Side-chain swaps in a minibinder against CheD

The target is the probable bacterial chemoreceptor glutamine deamidase CheD.

Target sequence: MQNIIDVNTGDVKVSCGGEVLRSLALGSCIAVVAYDPASGAGGIAHIMLPGMAPENARLSGTFYAEDAISNMLELFSEAGTDTGNLEVFLVGAANVLKRHDDTICEANINSVLKIMDEKGINVVSSFLGGTERKRVYLDTSSGSVFCSQGDDSDMITLRGPGQNADFVSYI

Starting binder: MKKYKVLMDEDGYVYVIDENGDVKEMDQDEFTEFIAENEKSSDNLEIPNKKKFKYEGKTIISFEVIFP

Backbone model:
């Protein structure tokens, strides 16, 4: 049984050790899931707010998109990963409160996509929007990325060996 | 300056404790709106002292929110 690392709100984690990284309860928050198939390094940034933190608050800054992604890329660099090798998957950003305009989930999507474009980072696939909270898993031993939403027990494969893989043992 | 202590569980329940010790319960998305709304009227939002612990089998994160 692999170790599970919870990447909670405002957390950024990068692993090379074959762990499963997971982010639960992704409402308006967006999980940036990154994997380097060349090295096997993988990471998740669990972002609550768009843009950049208003000051030099190092620990509090990773709640914000720009700060969290920068921190994650720094951790990948320390692990020897070239950003050109990263495959990125975006999960979350649900409009759980069913707001009509100026939604945080939309602002999070726009902020993250802008950052990915500016840095030339490859966004391979995503599972965003709707009104149901999502959850995501990255198995760093294989580079598999899986997600689900609401009460749905079936996993959607964003990266991996197959569409019908059984993930009951991870939940 | 306004300062809050926040507890957030892995299921998206949030408890916000104000300076008087009064507790307001909200969900994670309501909390995110609370932060975003106050940020529009505040210059330097800070979220220090993040900690993680287990309680009754669930992961809890705690942190402070400071509006200068």
């Amino acid at each position: 049984m692999q170790n599970i690392i919870d990447v909670n709100t405002g957390d950024v984690k990068v692993s090379c050790g074959g762990e499963v990284l997971r982010s639960l309860a992704l409402g308006s928050c967006i999980a940036v899931v990154a994997y380097d198939p060349a090295s096997g390094a993988g990471g998740i940034a669990h972002i609550m707010l768009p843009g950049m933190a208003p000051e030099n608050a190092r620990l509090s800054g990773t709640f914000y998109a720009e700060d969290a992604i920068s921190n994650m890329l720094e951790l990948f660099s320390e692990a020897g990963t070239d950003t050109g090798n990263l495959e990125v998957f975006l999960v979350g950003a649900a409009n759980v409160l069913k707001r009509h305009d100026d939604t945080i989930c939309e602002a999070n999507i726009n902020s993250v996509l802008k950052i990915m474009d500016e840095k030339g980072i490859n966004v391979v696939s995503s599972f965003l929007g709707g009104t149901e909270r999502k959850r995501v898993y990255l198995d760093t031993s294989s580079g598999s990325v899986f997600c689900s939403q609401g009460d749905d027990s079936d996993m959607i494969t964003l990266r991996g060996p197959g569409q019908n893989a059984d993930f009951v043992s991870y939940i | 300056m306004k300062k809050y202590k926040v507890l957030m569980d892995e299921d998206g329940y949030v408890y916000v404790i104000d300076e008087n010790g009064d507790v307001k319960e909200m969900d994670q998305d309501e909390f995110t709106e609370f932060i975003a709304e106050n940020e529009k009227s505040s210059d330097n939002l800070e979220i220090p002292n993040k900690k993680k612990f287990k309680y009754e089998g669930k992961t809890i994160i705690s942190f402070e929110v400071i509006f200068p």

All structures and binding effects here are computed predictions, not measurements.

1. The first mutant changes binder glutamate 39 to tyrosine and lysine 52 to arginine. Glu39 hydrogen-bonds to target Tyr64, while Lys52 engages target Asp6, Asn8 and Asp11. The mutant likely ranks below the starting design as a binder. The hydrogen bonds to Tyr64 and Asn8 disappear, and Arg52 sits near the target's positive Lys13, so either swap could be responsible.

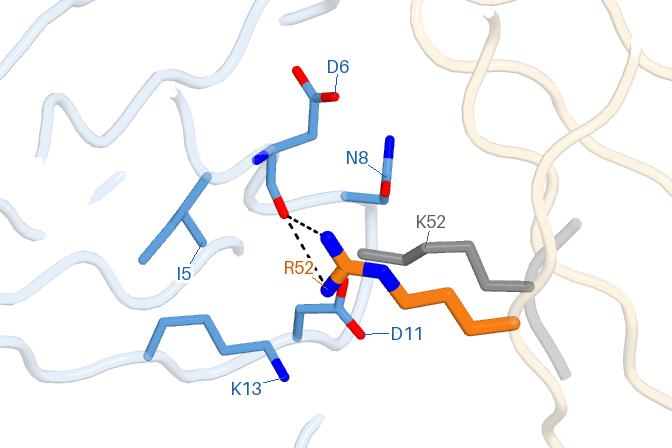
Lysine 52 to arginine near target Asp6, Asn8, Asp11 and Lys13, with the old side chain gray, the new orange and target residues blue. Throughout, dashed lines are the polar contacts of just the one model drawn; the discussion ignores those that don't recur across predictions.

2. Aspartate 27 to leucine comes with aspartate 29 to histidine. Both aspartates form salt bridges with target Arg133, and Asp29, in the binder's helix, also hydrogen-bonds to target Ser28. With these swaps, predicted binding is far worse. No reliable pose emerges, though removing both acidic partners of Arg133 is a plausible cause.

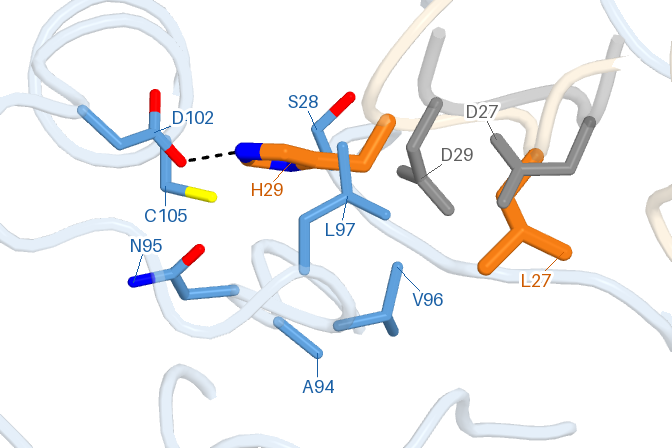
Aspartate 27 to leucine and aspartate 29 to histidine, with target Ser28, Val96 and Leu97.

3. Glutamate 39 to aspartate is paired with lysine 54 to leucine. Glu39 bonds to target Tyr64, whereas Lys54 only grazes target Asp6. If these swaps are made, the binder is expected to bind worse. Aspartate keeps the charge but seems too short to hydrogen-bond to Tyr64. Leu54 makes no lasting contact, and its share of the loss is unknown.

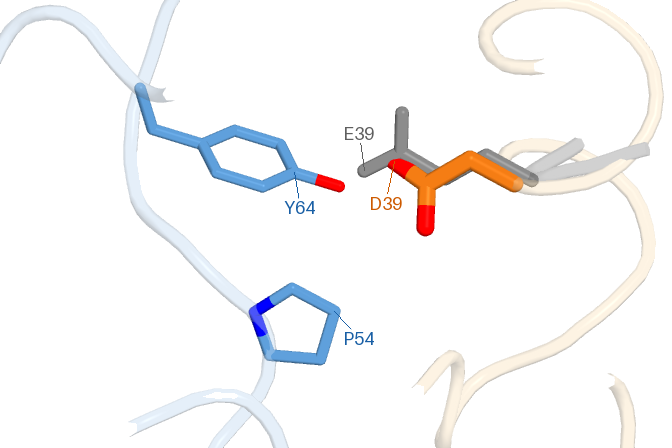
Glutamate 39 to aspartate, with target Pro54 and Tyr64.

4. Aspartate 29 to tryptophan replaces a residue that bonds to target Ser28 and Arg133 and nestles against target Val96 and Leu97. Next to the running best, this mutant is predicted to bind far worse. It cannot be placed with confidence. As with histidine, a bulky ring probably fits poorly in a site suited to a small acid.

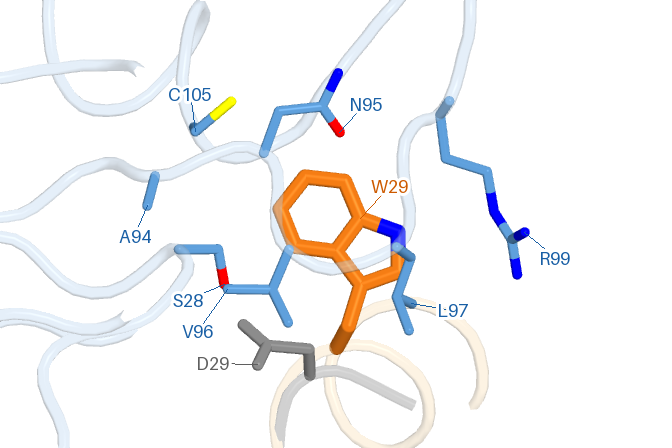
Aspartate 29 to tryptophan, laid onto the earlier design's pose, with target Ser28, Val96 and Leu97.

5. Aspartate 43 to lysine accompanies isoleucine 61 to serine. Asp43, in a loop, brushes target Pro54, and Ile61, on a strand, rests against target Asn8 and Thr9. Grafting on these swaps improves the modelled grip, and the mutant becomes the running best. Ser61 hydrogen-bonds to Asn8, while Lys43 remains peripheral. A hydroxyl may suit this polar patch better than a hydrocarbon, but either swap could contribute.

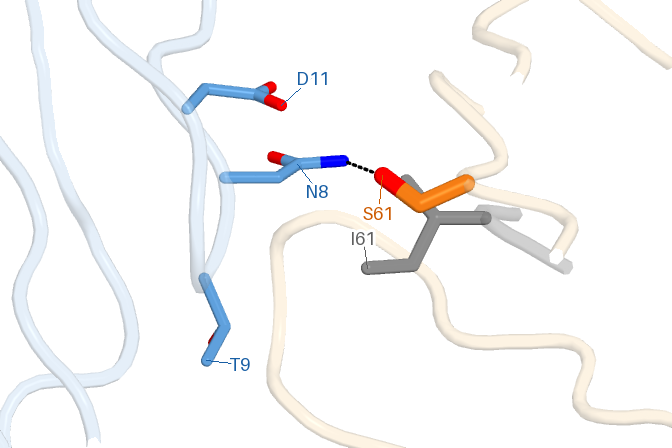
Isoleucine 61 to serine, with target Asn8, Thr9 and Asp11.

6. Glutamate 33 to aspartate shortens a helix residue that lies against target Leu97 and forms a salt bridge with target Arg99. The predicted effect on binding is about neutral, and the swap is not kept. Asp33 loses Leu97 but retains the salt bridge, which appears to be enough.

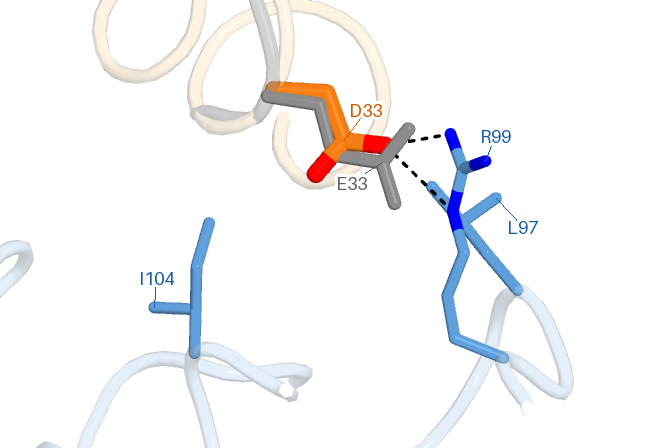
Glutamate 33 to aspartate, with target Leu97, Arg99 and Ile104.

7. Glutamate 39 to arginine joins leucine 45 to glutamine. Glu39 bonds to target Tyr64, and loop residue Leu45 lightly touches target Pro54, Ala57 and Tyr64. The mutant likely ranks far below the running best. Arg39 still leans on Tyr64 but bonds instead to the backbone of target Met52, while Gln45 makes only glancing contacts. Losing either the Tyr64 bond or a hydrophobic neighbor of that ring could explain the drop.

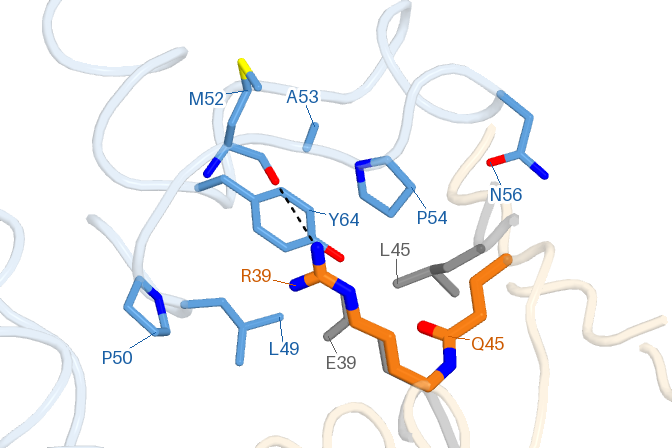
Glutamate 39 to arginine and leucine 45 to glutamine, with target Met52, Pro54 and Tyr64.

8. Isoleucine 47 to glutamine alters a strand residue that sits against target Ser60 and Phe63, its backbone hydrogen-bonded to Ser60. With glutamine in place, computed binding is far worse. Gln47 gives up both partners for target Ala57, Arg58 and Leu59. A polar amide is probably a poor substitute for a branched hydrocarbon beside the phenylalanine ring.

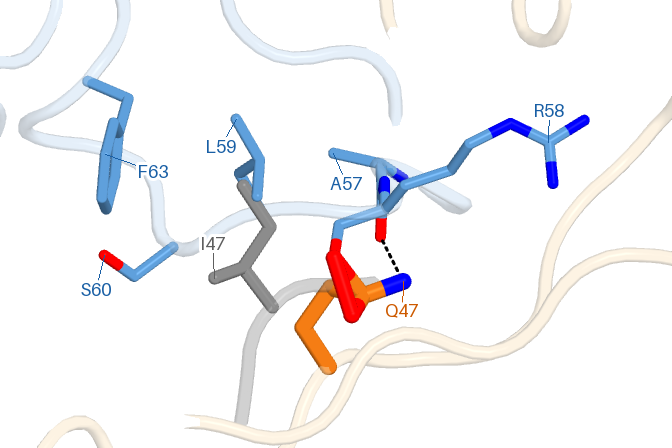
Isoleucine 47 to glutamine, with target Ala57 through Ser60 and Phe63.

9. Glutamine 28 to aspartate changes the start of the helix, where Gln28 now only skims target Thr9, Ala25, Gly27 and Cys29. If this swap is made, the binder is expected to bind better, so it is carried forward. Asp28 forms a salt bridge with target Arg133, and the added charge pairing is the likely benefit.

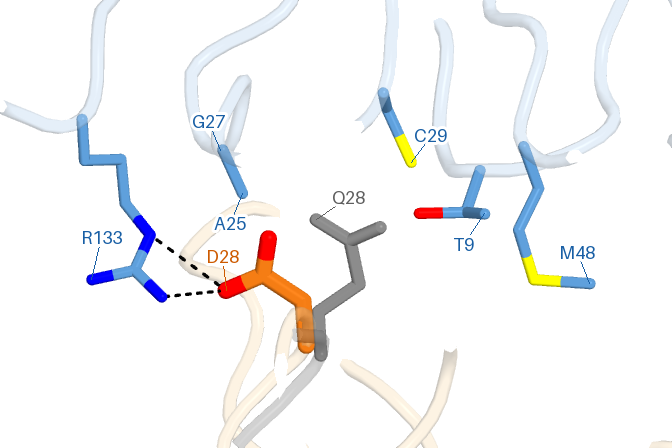
Glutamine 28 to aspartate, with target Ala25, Gly27 and Arg133.

10. Glutamate 33 to alanine comes with isoleucine 60 to arginine. Glu33 engages target Leu97 and Arg99, while Ile60 hardly reaches target Asn8. Against the running best, the mutant is predicted to bind far worse. Ala33 scarcely meets Arg99, the Arg60 backbone bonds to Asn8, and the binder shifts. The unreplaced contacts at position 33 may be costly, although Arg60 could also be responsible.

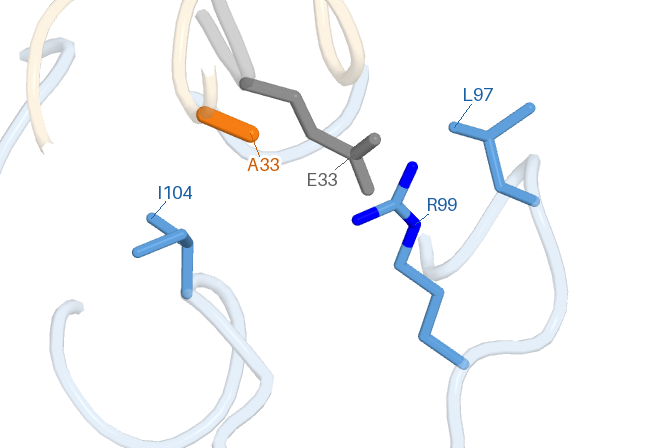
Glutamate 33 to alanine, with target Leu97, Arg99 and Ile104.

11. Threonine 32 to serine and glutamate 39 to lysine both alter the helix. Thr32 fits against target Met48 and Ile104, and Glu39 bonds to target Tyr64. Adding these swaps greatly loosens the modelled grip. Ser32 trades its packing for a hydrogen bond to target Ser28, and Lys39 only grazes Tyr64. Both the missing methyl group and the lost Tyr64 bond are plausible causes.

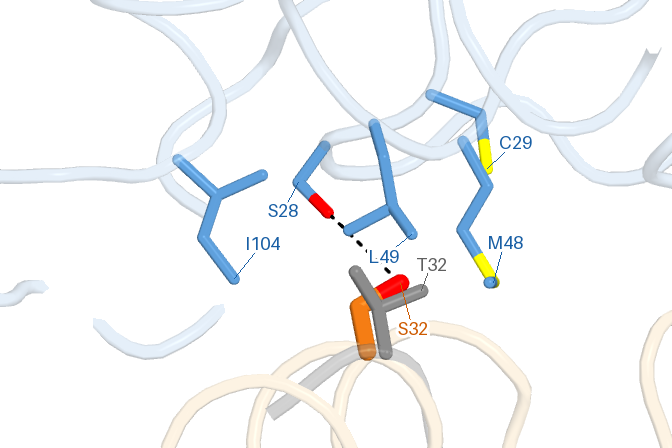
Threonine 32 to serine, with target Ser28, Met48 and Ile104.

12. Lysine 43 to valine replaces a loop residue that just brushes target Pro54. The computed effect on binding is negative. Val43 makes the same faint contact, so the contacts do not explain the result.

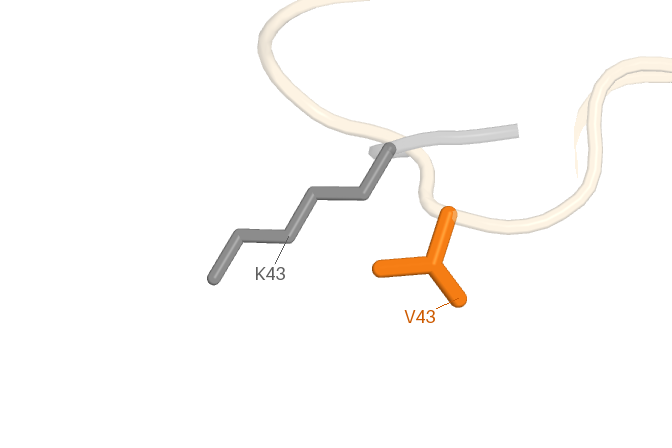
Lysine 43 to valine, with no target residue close enough to draw.

13. Lysine 50 to histidine changes a loop residue that pairs with target Asp11, bonds to the backbone of target Gly10 and touches target Phe63. The mutant likely ranks alongside the running best, which keeps its lysine. His50 instead rests on target Ser60 and bonds to it through its own backbone, perhaps offsetting the losses.

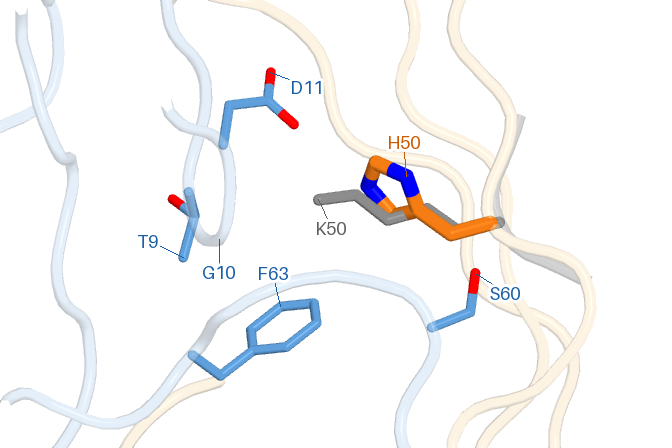
Lysine 50 to histidine, with target Gly10, Asp11, Ser60 and Phe63.

14. Leucine 45 to glycine removes a side chain that now lies against target Tyr64. With glycine in place, predicted binding is far worse. Gly45 only skims target Ala57 and Arg58, and binder Ile47 loses target Phe63. Leucine probably supplies hydrophobic packing and steadies the loop, consistent with the earlier mutant carrying glutamine here.

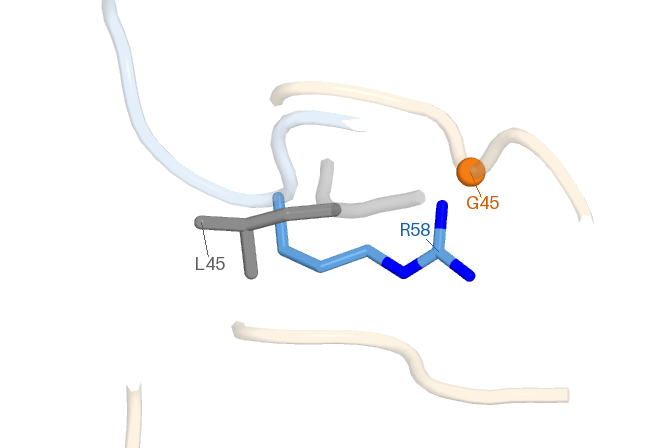
Leucine 45 to glycine, with the old binder laid onto the new pose beside target Arg58.

15. Glutamate 33 to tyrosine accompanies proline 48 to isoleucine. Glu33 contacts target Leu97 and Arg99, while Pro48 has no consistent target partner. If both swaps are made, the binder is expected to bind better, and this becomes the running best. Tyr33 gives up the salt bridge but lies against target Leu97, Arg99 and Ile104, hydrogen-bonding to the Ile104 backbone. Ile48 grazes target Arg58 and Ser60, and binder Asp28 gains a bond to the backbone of target Gly27. The ring's broad contact may outweigh the lost charge pair, but neither swap is tested alone.

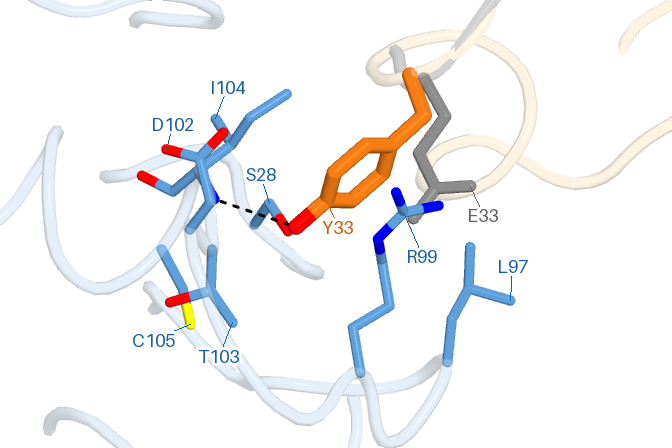
Glutamate 33 to tyrosine, with target Leu97, Arg99 and Ile104.

16. Lysine 54 to arginine alters a strand residue in faint contact with target Asp6. The predicted effect on binding is about neutral, and lysine stays. Arg54 forms a salt bridge with Asp6, but competition from water may leave little net gain.

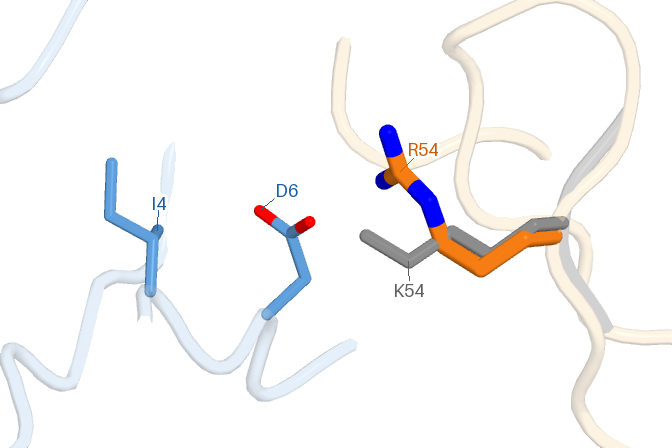
Lysine 54 to arginine, with target Ile4 and Asp6.

The overall best is mutant 15, predicted to bind far better than the start. It carries glutamine 28 to aspartate, glutamate 33 to tyrosine, aspartate 43 to lysine, proline 48 to isoleucine and isoleucine 61 to serine.

Final binder: MKKYKVLMDEDGYVYVIDENGDVKEMDDDEFTYFIAENEKSSKNLEIINKKKFKYEGKTISSFEVIFP

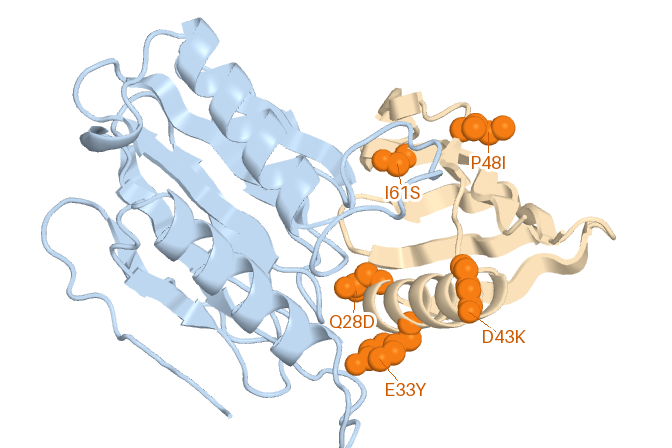
The final complex, with the target pale blue, the binder pale orange and side chains that differ from the start as orange spheres.

The predictions favor small acids at binder positions 27 to 29, facing target Arg133 and the loop around target Ser28. Position 33 appears to need a hold near target Arg99, through either an acid or a tyrosine that also reaches target Leu97 and Ile104. Hydrophobic side chains are favored at binder positions 45 and 47, against target Leu59, Phe63 and Tyr64. Binder Ser61, bonded to target Asn8, is favored together with Lys43.

The predictions disfavor rings at binder position 29, valine at 43, glycine at 45 and glutamine at 47. Keeping binder Thr32 and Glu39 also seems prudent, although both are only ever replaced alongside another swap, and Glu39 is not among the final model's main contacts.